Q: Which surface of the target does this minibinder cover? The target is inosine/xanthosine triphosphatase from Bacillaceae.

Target sequence: MITLAIGTKNPAKVFAVKETLLKEPIKMETVSAPSGVSDQPFSNNETKLGALNRAQYAREKIDADVGIGLEGGVYLHEGVYYLCNWGVMVTKDGQVYAASGLSLPLPREYTTGLEAGKELSHIIGNDIGKKDGAVGLLTNGRITRKRMFAHIVESCYGMYQFNQ

Starting binder: MKKLDLTEEQKEDILSVLKEDLADGGPGYAYYLSTDPEDPDTIYLDPEKAKEYFEYLKNNKEAYEEFNSSGLSLTEEDIKKYLGL

Computed backbone of the complex, before any changes:
Amino acid sequence: MITLAIGTKNPAKVFAVKETLLKEPIKMETVSAPSGVSDQPFSNNETKLGALNRAQYAREKIDADVGIGLEGGVYLHEGVYYLCNWGVMVTKDGQVYAASGLSLPLPREYTTGLEAGKELSHIIGNDIGKKDGAVGLLTNGRITRKRMFAHIVESCYGMYQFNQ
Amino acid sequence: MKKLDLTEEQKEDILSVLKEDLADGGPGYAYYLSTDPEDPDTIYLDPEKAKEYFEYLKNNKEAYEEFNSSGLSLTEEDIKKYLGL
Repeated sequence: MITLAIGTKNPAKVFAVKETLLKEPIKMETVSAPSGVSDQPFSNNETKLGALNRAQYAREKIDADVGIGLEGGVYLHEGVYYLCNWGVMVTKDGQVYAASGLSLPLPREYTTGLEAGKELSHIIGNDIGKKDGAVGLLTNGRITRKRMFAHIVESCYGMYQFNQ
Repeated sequence: MKKLDLTEEQKEDILSVLKEDLADGGPGYAYYLSTDPEDPDTIYLDPEKAKEYFEYLKNNKEAYEEFNSSGLSLTEEDIKKYLGL
């Protein structure tokens, strides 16, 4: 039985971690962890750093065996903004396991708002109120927010297991 | 809009989650909570959007389980009190 600190209290992210690792011998605790990056991460590097910071803070805060952090953001590639998501798992002895998840291009009309520094949910507006947020909206309901985060959690935990 | 009367712990948790939802393009708190740029420590609730969201939770078992999984200090009962339910 290992202890896992989850570096967020965000319901969607917490549920994804708990459900994905439900059958694992893991005791879990949530921690409100700061990202240490901007409120709207604008690159893969910044988004990954946010996830790392949340994982490290949470693990240290409760002295857990492992910490996990999840962070969403955007990045610019060949003139098009993409949604990105990162997860990072850290161990007490300093191991780091990072994975990116779903990336998809954002509609061109979002560009002006993003470059003005607006958060993604504000740009999308009331349509975001449907259950699965940006990822659900832009994939016509085919990919849920939960599945998006779960894939990252699976990846981080799998890499952790492989290296034990 | 209704101004929420929150403990410091509730405020910290909610602001953290709200910022995450806003950045991730998520629904959740970003759908029915907001802050004022001139007073970012004050959190407001949109009663009509909140009622709609909680009706959605009643009709979606997985969304309800998700809402209750996180250990947030602002509970469904707290929000219902602000809505007069």

A: It covers helices and loops rich in lysine and arginine. The binder's first helix runs past the target's Lys9, Lys13, Arg54 and Arg145, while its third helix and the following loop cover the target's Pro11, Val14 and Phe15. All structures and outcomes here are computed, not measured. Each step is compared with the baseline, the best design so far.

Q: Give me a call on threonine in place of Asp21: keep, cut, or indifferent?

A: Indifferent; predicted binding is flat, so the baseline stays. In the first helix, aspartate hydrogen bonds to the target's Asn10 and forms a salt bridge with its Arg145, whereas threonine only grazes Asn10. The contacts don't explain why the loss costs so little.

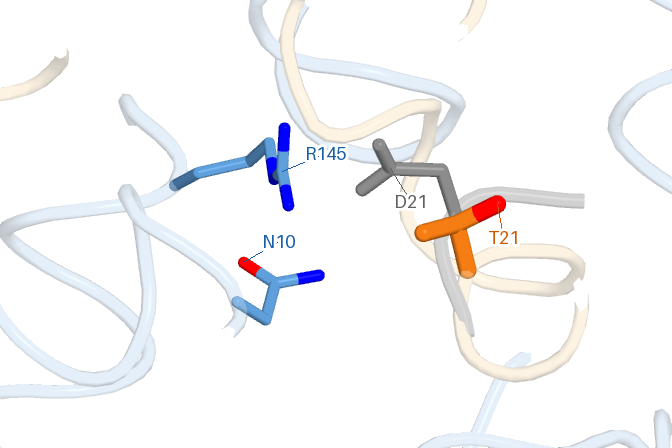
Threonine (orange) in place of Asp21 (gray), with the target's Asn10 and Arg145 in blue. Dashes in these pictures mark polar contacts in a single prediction; only those that persist from model to model count as bonds in the text.

Q: Does tryptophan in place of Ser16 make the binder stickier?

A: No, it is predicted to be less sticky. The first-helix serine hardly reaches the target. Tryptophan rests against the target's Ser32 and Pro34, but the binder's Val17, Asp21 and Leu22 lose contacts, so its bulk may shift the helix.

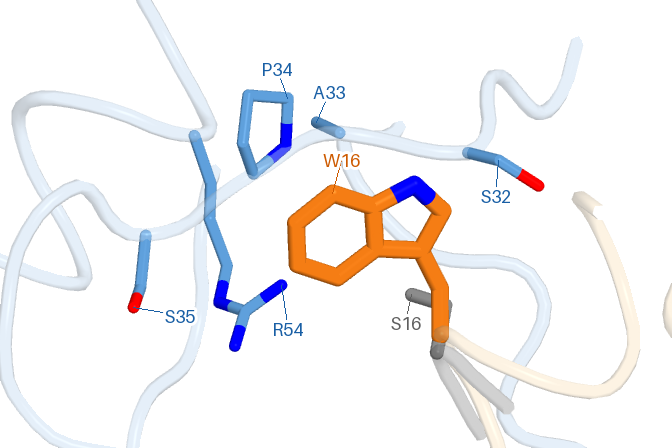
Tryptophan in place of Ser16, with the target's Ser32, Pro34 and Arg54.

Q: With threonine in place of Asp24 and tyrosine in place of Ser70, how does the binder compare with the baseline?

A: It is predicted to bind far worse. Position 24 trades salt bridges with the target's Lys13 and Arg145 for packing against its Gly72, Met148 and Phe149. Loop position 70 loses hydrogen bonds to the target's Lys9 and Thr30. Either substitution could be responsible.

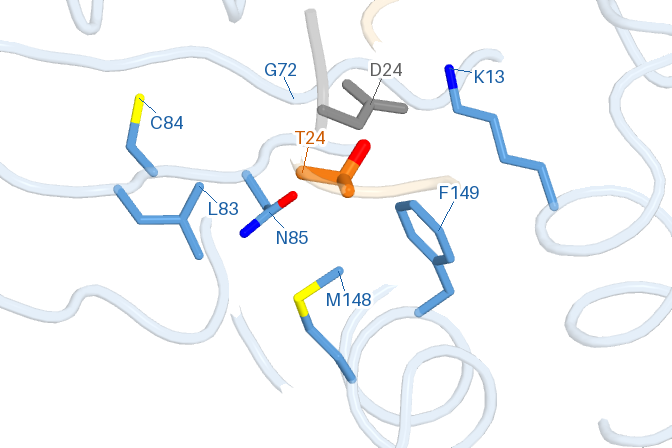
Threonine in place of Asp24, with the target's Lys13, Gly72, Met148 and Phe149.

Q: Is binding better with aspartate in place of Glu20 and phenylalanine in place of Ser70, or not?

A: Not. The prediction is far worse. The shorter acid keeps its salt bridge to the target's Arg54 but loses the one to Lys13. Phenylalanine gives up serine's hydrogen bonds and only brushes the target's Val14 and Lys18. Lost reach and added bulk may both matter.

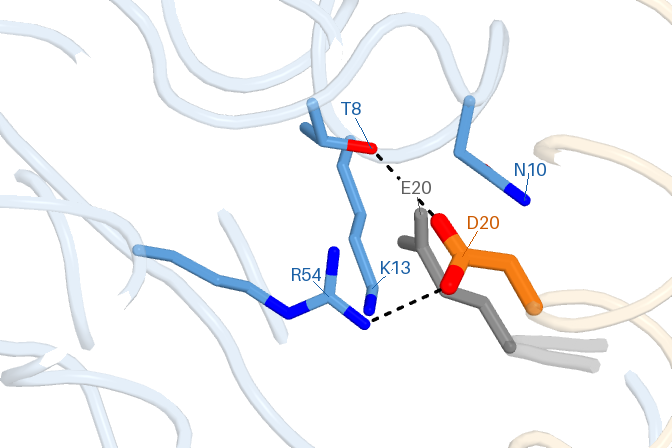
Aspartate in place of Glu20, with the target's Thr8, Asn10, Lys13 and Arg54.

Q: Do leucine in place of Ser69 and lysine in place of Ser70 make this a weaker binder?

A: Yes, weaker, as modelled. At the end of the third helix, position 69 leaves the target's Phe15 and Lys18 for its Pro11. The new lysine finds no stable contact. Small polar side chains may suit this corner better.

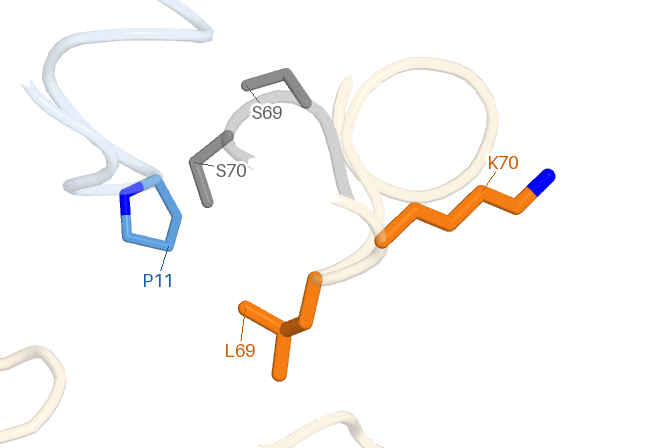
Leucine in place of Ser69 and lysine in place of Ser70 near the target's Pro11, with the old binder overlaid on the new pose.

Q: Keep, cut, or indifferent on tyrosine in place of Lys19 and serine in place of Leu22?

A: Cut; predicted binding worsens. Tyrosine lies against the target's Asp39, as lysine does. Serine loses leucine's packing with the target's Glu119 and His122 and the backbone hydrogen bonds to its Leu120 and Ser121. That points to position 22, though the step doesn't isolate it.

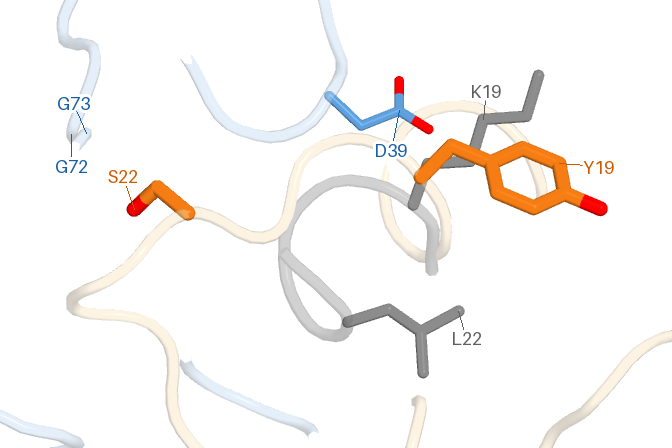
Tyrosine in place of Lys19 and serine in place of Leu22, with the target's Asp39, Gly72 and Gly73 and the old binder overlaid on the new pose.

Q: Is the binder stickier with alanine in place of Gly26 and glutamine in place of Tyr31?

A: No, about equally sticky in the prediction, so neither is kept. Both sit in the loop after the first helix. Alanine adds packing against the target's Arg145, while glutamine loosens the contact with its Gly129. These changes may be minor, or may cancel.

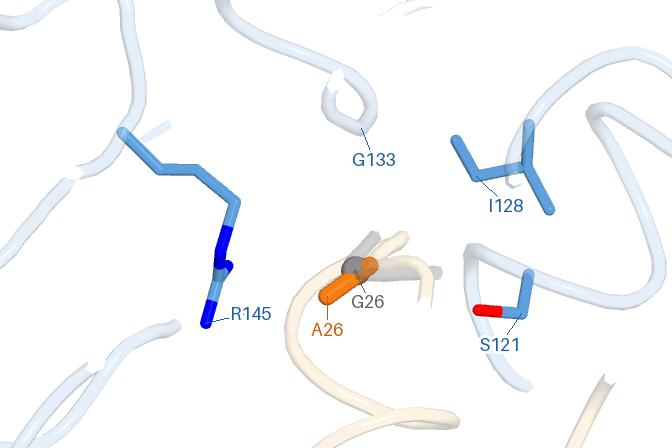
Alanine in place of Gly26, with the target's Ser121, Gly133 and Arg145.

Q: How does the binder compare after asparagine in place of Pro27 and serine in place of Tyr31?

A: It is expected to bind comparably, and the baseline stands. Proline rests on the target's Lys131, Gly133 and Arg145; asparagine instead hydrogen bonds to the target backbone at Asn126, Asp127, Lys130 and Lys131. Serine loses tyrosine's packing. The new hydrogen bonds bring no net gain, perhaps because they replace bonds to water.

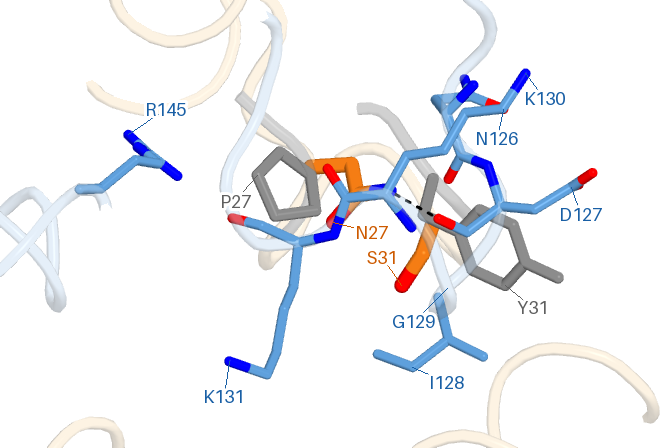
Asparagine in place of Pro27 and serine in place of Tyr31, with the target's Asn126 through Lys131.

Q: Is binding better with phenylalanine in place of both Leu22 and Glu66?

A: No, it is computed to be far worse. Position 22 loses its packing against the target's Glu119 and His122. In the third helix, position 66 still meets the target's Pro11 and Phe15, but loses Ala12. The rings may fit poorly, or the missing charge may matter.

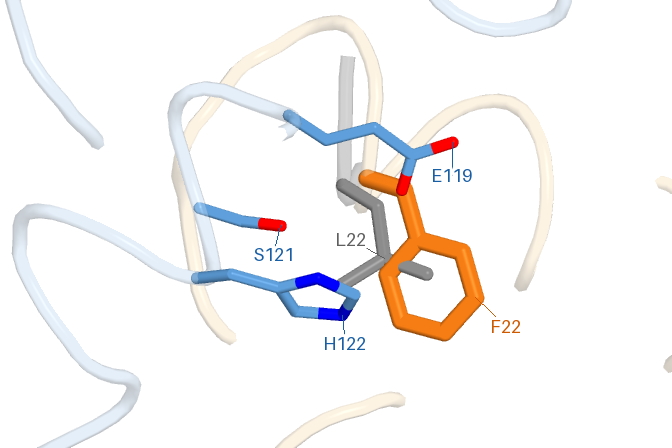
Phenylalanine in place of Leu22, with the target's Glu119, Ser121 and His122.

Q: Does glutamate in place of Ser69 weaken the binder?

A: Yes, predicted binding is weaker. Glutamate keeps serine's contacts with the target's Phe15 and Lys18, but the binder's Ser70 loses its hydrogen bond to the target's Lys9 backbone. That bond also disappears without penalty in the step with asparagine at 27, so it is an incomplete explanation.

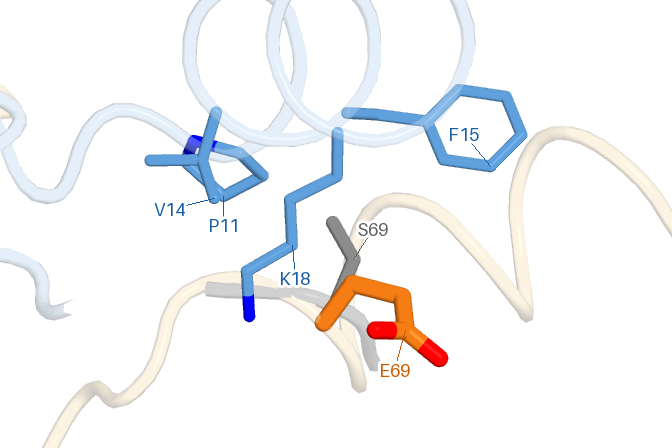
Glutamate in place of Ser69, with the target's Pro11, Val14, Phe15 and Lys18.

Q: What is your call on glutamate in place of Lys49 and aspartate in place of Glu66?

A: Cut; predicted binding worsens sharply. In the second helix, position 49 loses its hydrogen bond to the target's Asn126. Aspartate gains a salt bridge to the target's Lys146 but leaves its Pro11 and Ala12, and the binder's Glu62 and Glu65 come off the target's Phe15. The third helix may be less well seated, though either substitution could contribute.

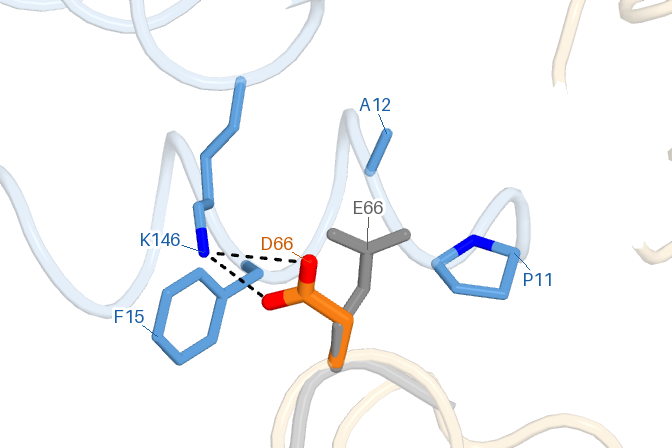
Aspartate in place of Glu66, with the target's Pro11, Ala12, Phe15 and Lys146.

Q: Does isoleucine in place of Pro27 make it stickier?

A: No, it is modelled as about equally sticky, so proline stays. Isoleucine spreads along the target loop from Asn126 to Lys131, while the binder's Asp24, Gly25 and Gly26 lose hydrogen bonds. The gain and the losses plausibly balance.

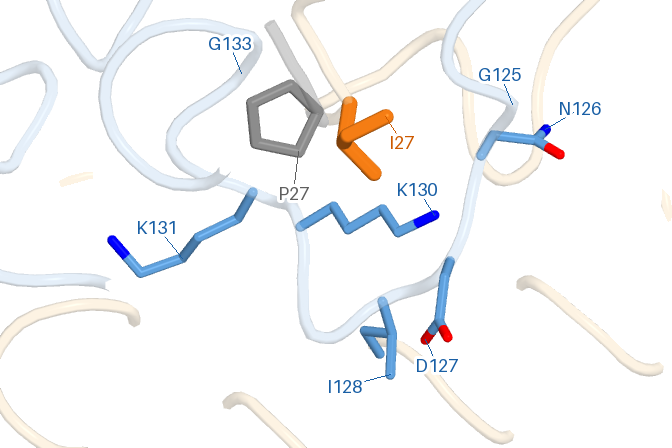
Isoleucine in place of Pro27, with the target's Asn126, Ile128, Lys130 and Lys131.

Q: With leucine in place of Glu20 and arginine in place of Tyr56, how does it compare?

A: It is predicted to bind far worse, with no reliable placement on the target, so new contacts can't be read. Leucine cannot make glutamate's salt bridges to the target's Lys13 and Arg54. Arginine puts a positive charge where tyrosine meets the target's Lys131. Either could unsettle the interface.

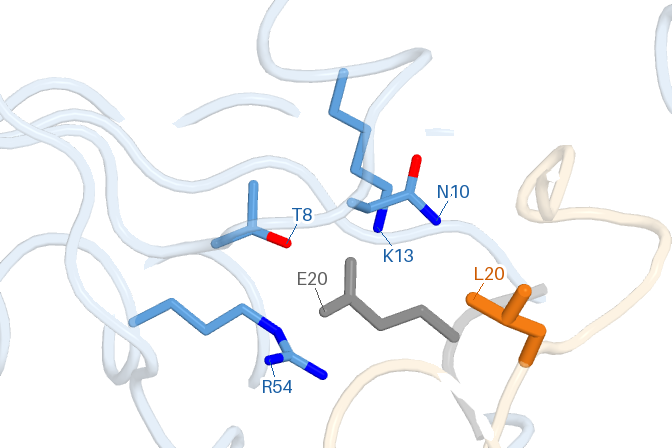
Leucine in place of Glu20, with the target's Thr8, Asn10, Lys13 and Arg54.

Q: Is binding better with aspartate in place of Gly71, or not?

A: Better, yes, by prediction, and this becomes the baseline. The loop glycine only skims the target's Lys9, whereas aspartate's backbone hydrogen bonds to it. Glycine makes that bond in several earlier steps that bring no improvement, so the bond alone doesn't explain the gain. A negative charge near the lysine may help.

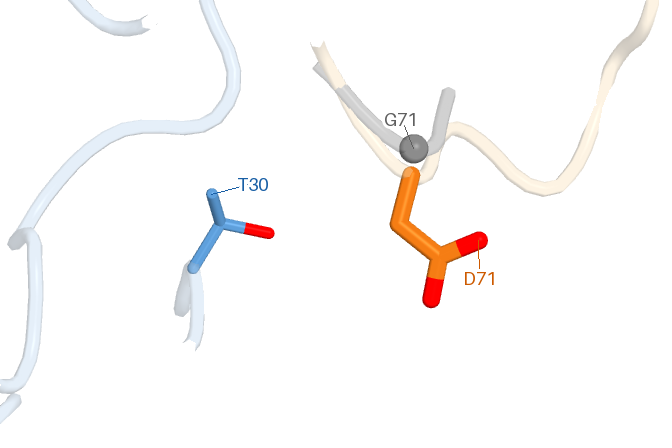
Aspartate in place of Gly71, with the target's Thr30.

Q: Do glutamate in place of Asp13 and leucine in place of Asp24 make it a weaker binder?

A: No, a stronger one, as computed, and both join Asp71 in the baseline. Glutamate keeps the salt bridge to the target's Lys9 but drops a hydrogen bond to its Ser32. Leucine gives up salt bridges to lie against the target's Arg145 and Phe149, with a backbone hydrogen bond to its Ala134. Nonpolar packing may suit this spot, but neither substitution is tested alone.

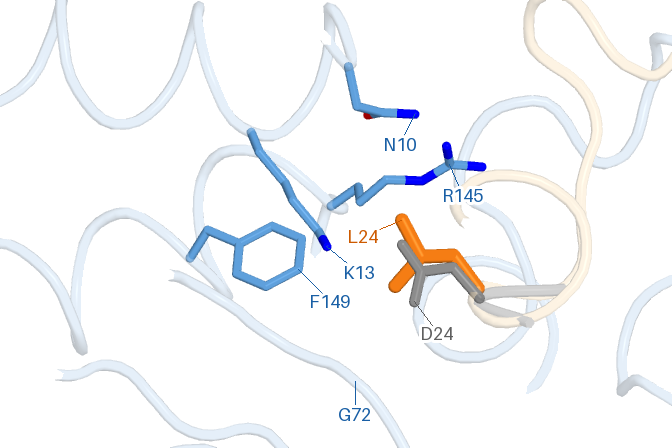
Leucine in place of Asp24, with the target's Lys13, Arg145 and Phe149.

Q: Lysine in place of Glu66: keep, cut, or indifferent?

A: Cut; predicted binding falls steeply. Lysine forms a salt bridge with the target's Asp132 and stays on its Phe15, but leaves Pro11 and Ala12. Phenylalanine and aspartate here also lose the Ala12 contact, suggesting that glutamate's shape matters along with its charge.

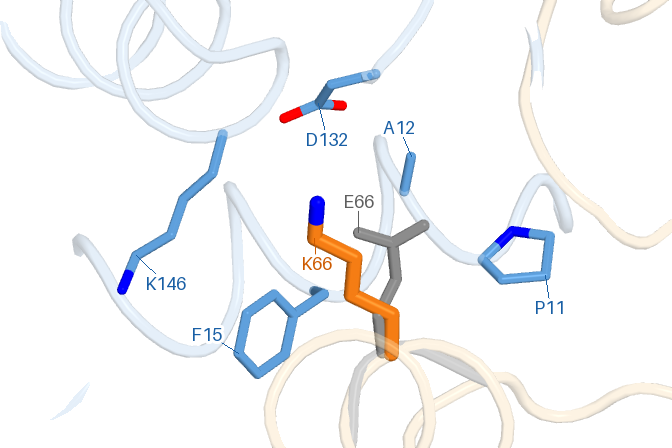
Lysine in place of Glu66, with the target's Pro11, Ala12, Phe15 and Asp132.

Q: Do serine in place of Pro27 and aspartate in place of Leu72 make it stickier?

A: No, it is expected to be less sticky. Serine loses proline's packing against the target's Lys130 and Lys131. Loop position 72 exchanges packing against the target's Lys9 for a salt bridge with it. Lost packing at either site may outweigh the new charge pair.

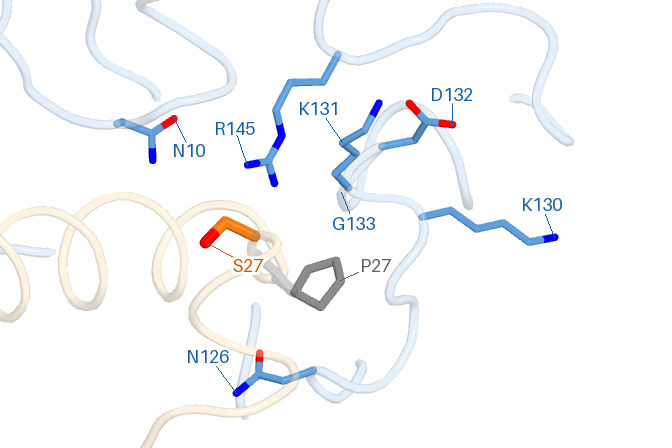
Serine in place of Pro27, with the target's Lys130, Lys131 and Arg145.

Q: Which design comes out best overall?

A: The one with glutamate in place of Asp13, leucine in place of Asp24 and aspartate in place of Gly71. It is predicted to bind far better than the start, with a confidently modelled interface.

Final binder: MKKLDLTEEQKEEILSVLKEDLALGGPGYAYYLSTDPEDPDTIYLDPEKAKEYFEYLKNNKEAYEEFNSSDLSLTEEDIKKYLGL

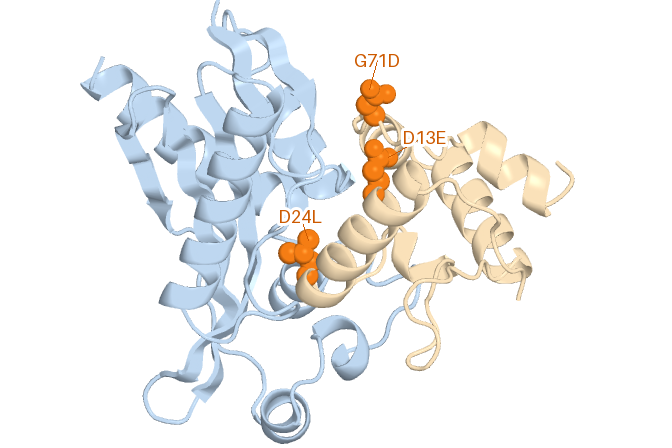
The final complex, with the target pale blue, the binder pale orange and side chains that differ from the start as orange spheres.

Q: What does this target want from a binder?

A: The predictions favor acids facing its basic residues: Glu20 reaching the target's Lys13 and Arg54, and Glu13 and Asp71 near its Lys9. They favor leucine at binder positions 22 and 24, the latter against the target's Phe149. Over the target's Pro11 to Phe15 patch, they favor glutamate at 66 and small serines at 69 and 70. The evidence is cleanest for 66, 69 and 71; the rest comes from paired substitutions.

Binder positions 21, 26, 27 and 31 tolerate some changes without gain. The predictions argue against tryptophan at 16, larger side chains at 69 or 70, replacing Glu20 or Glu66, and giving up established packing for a new salt bridge.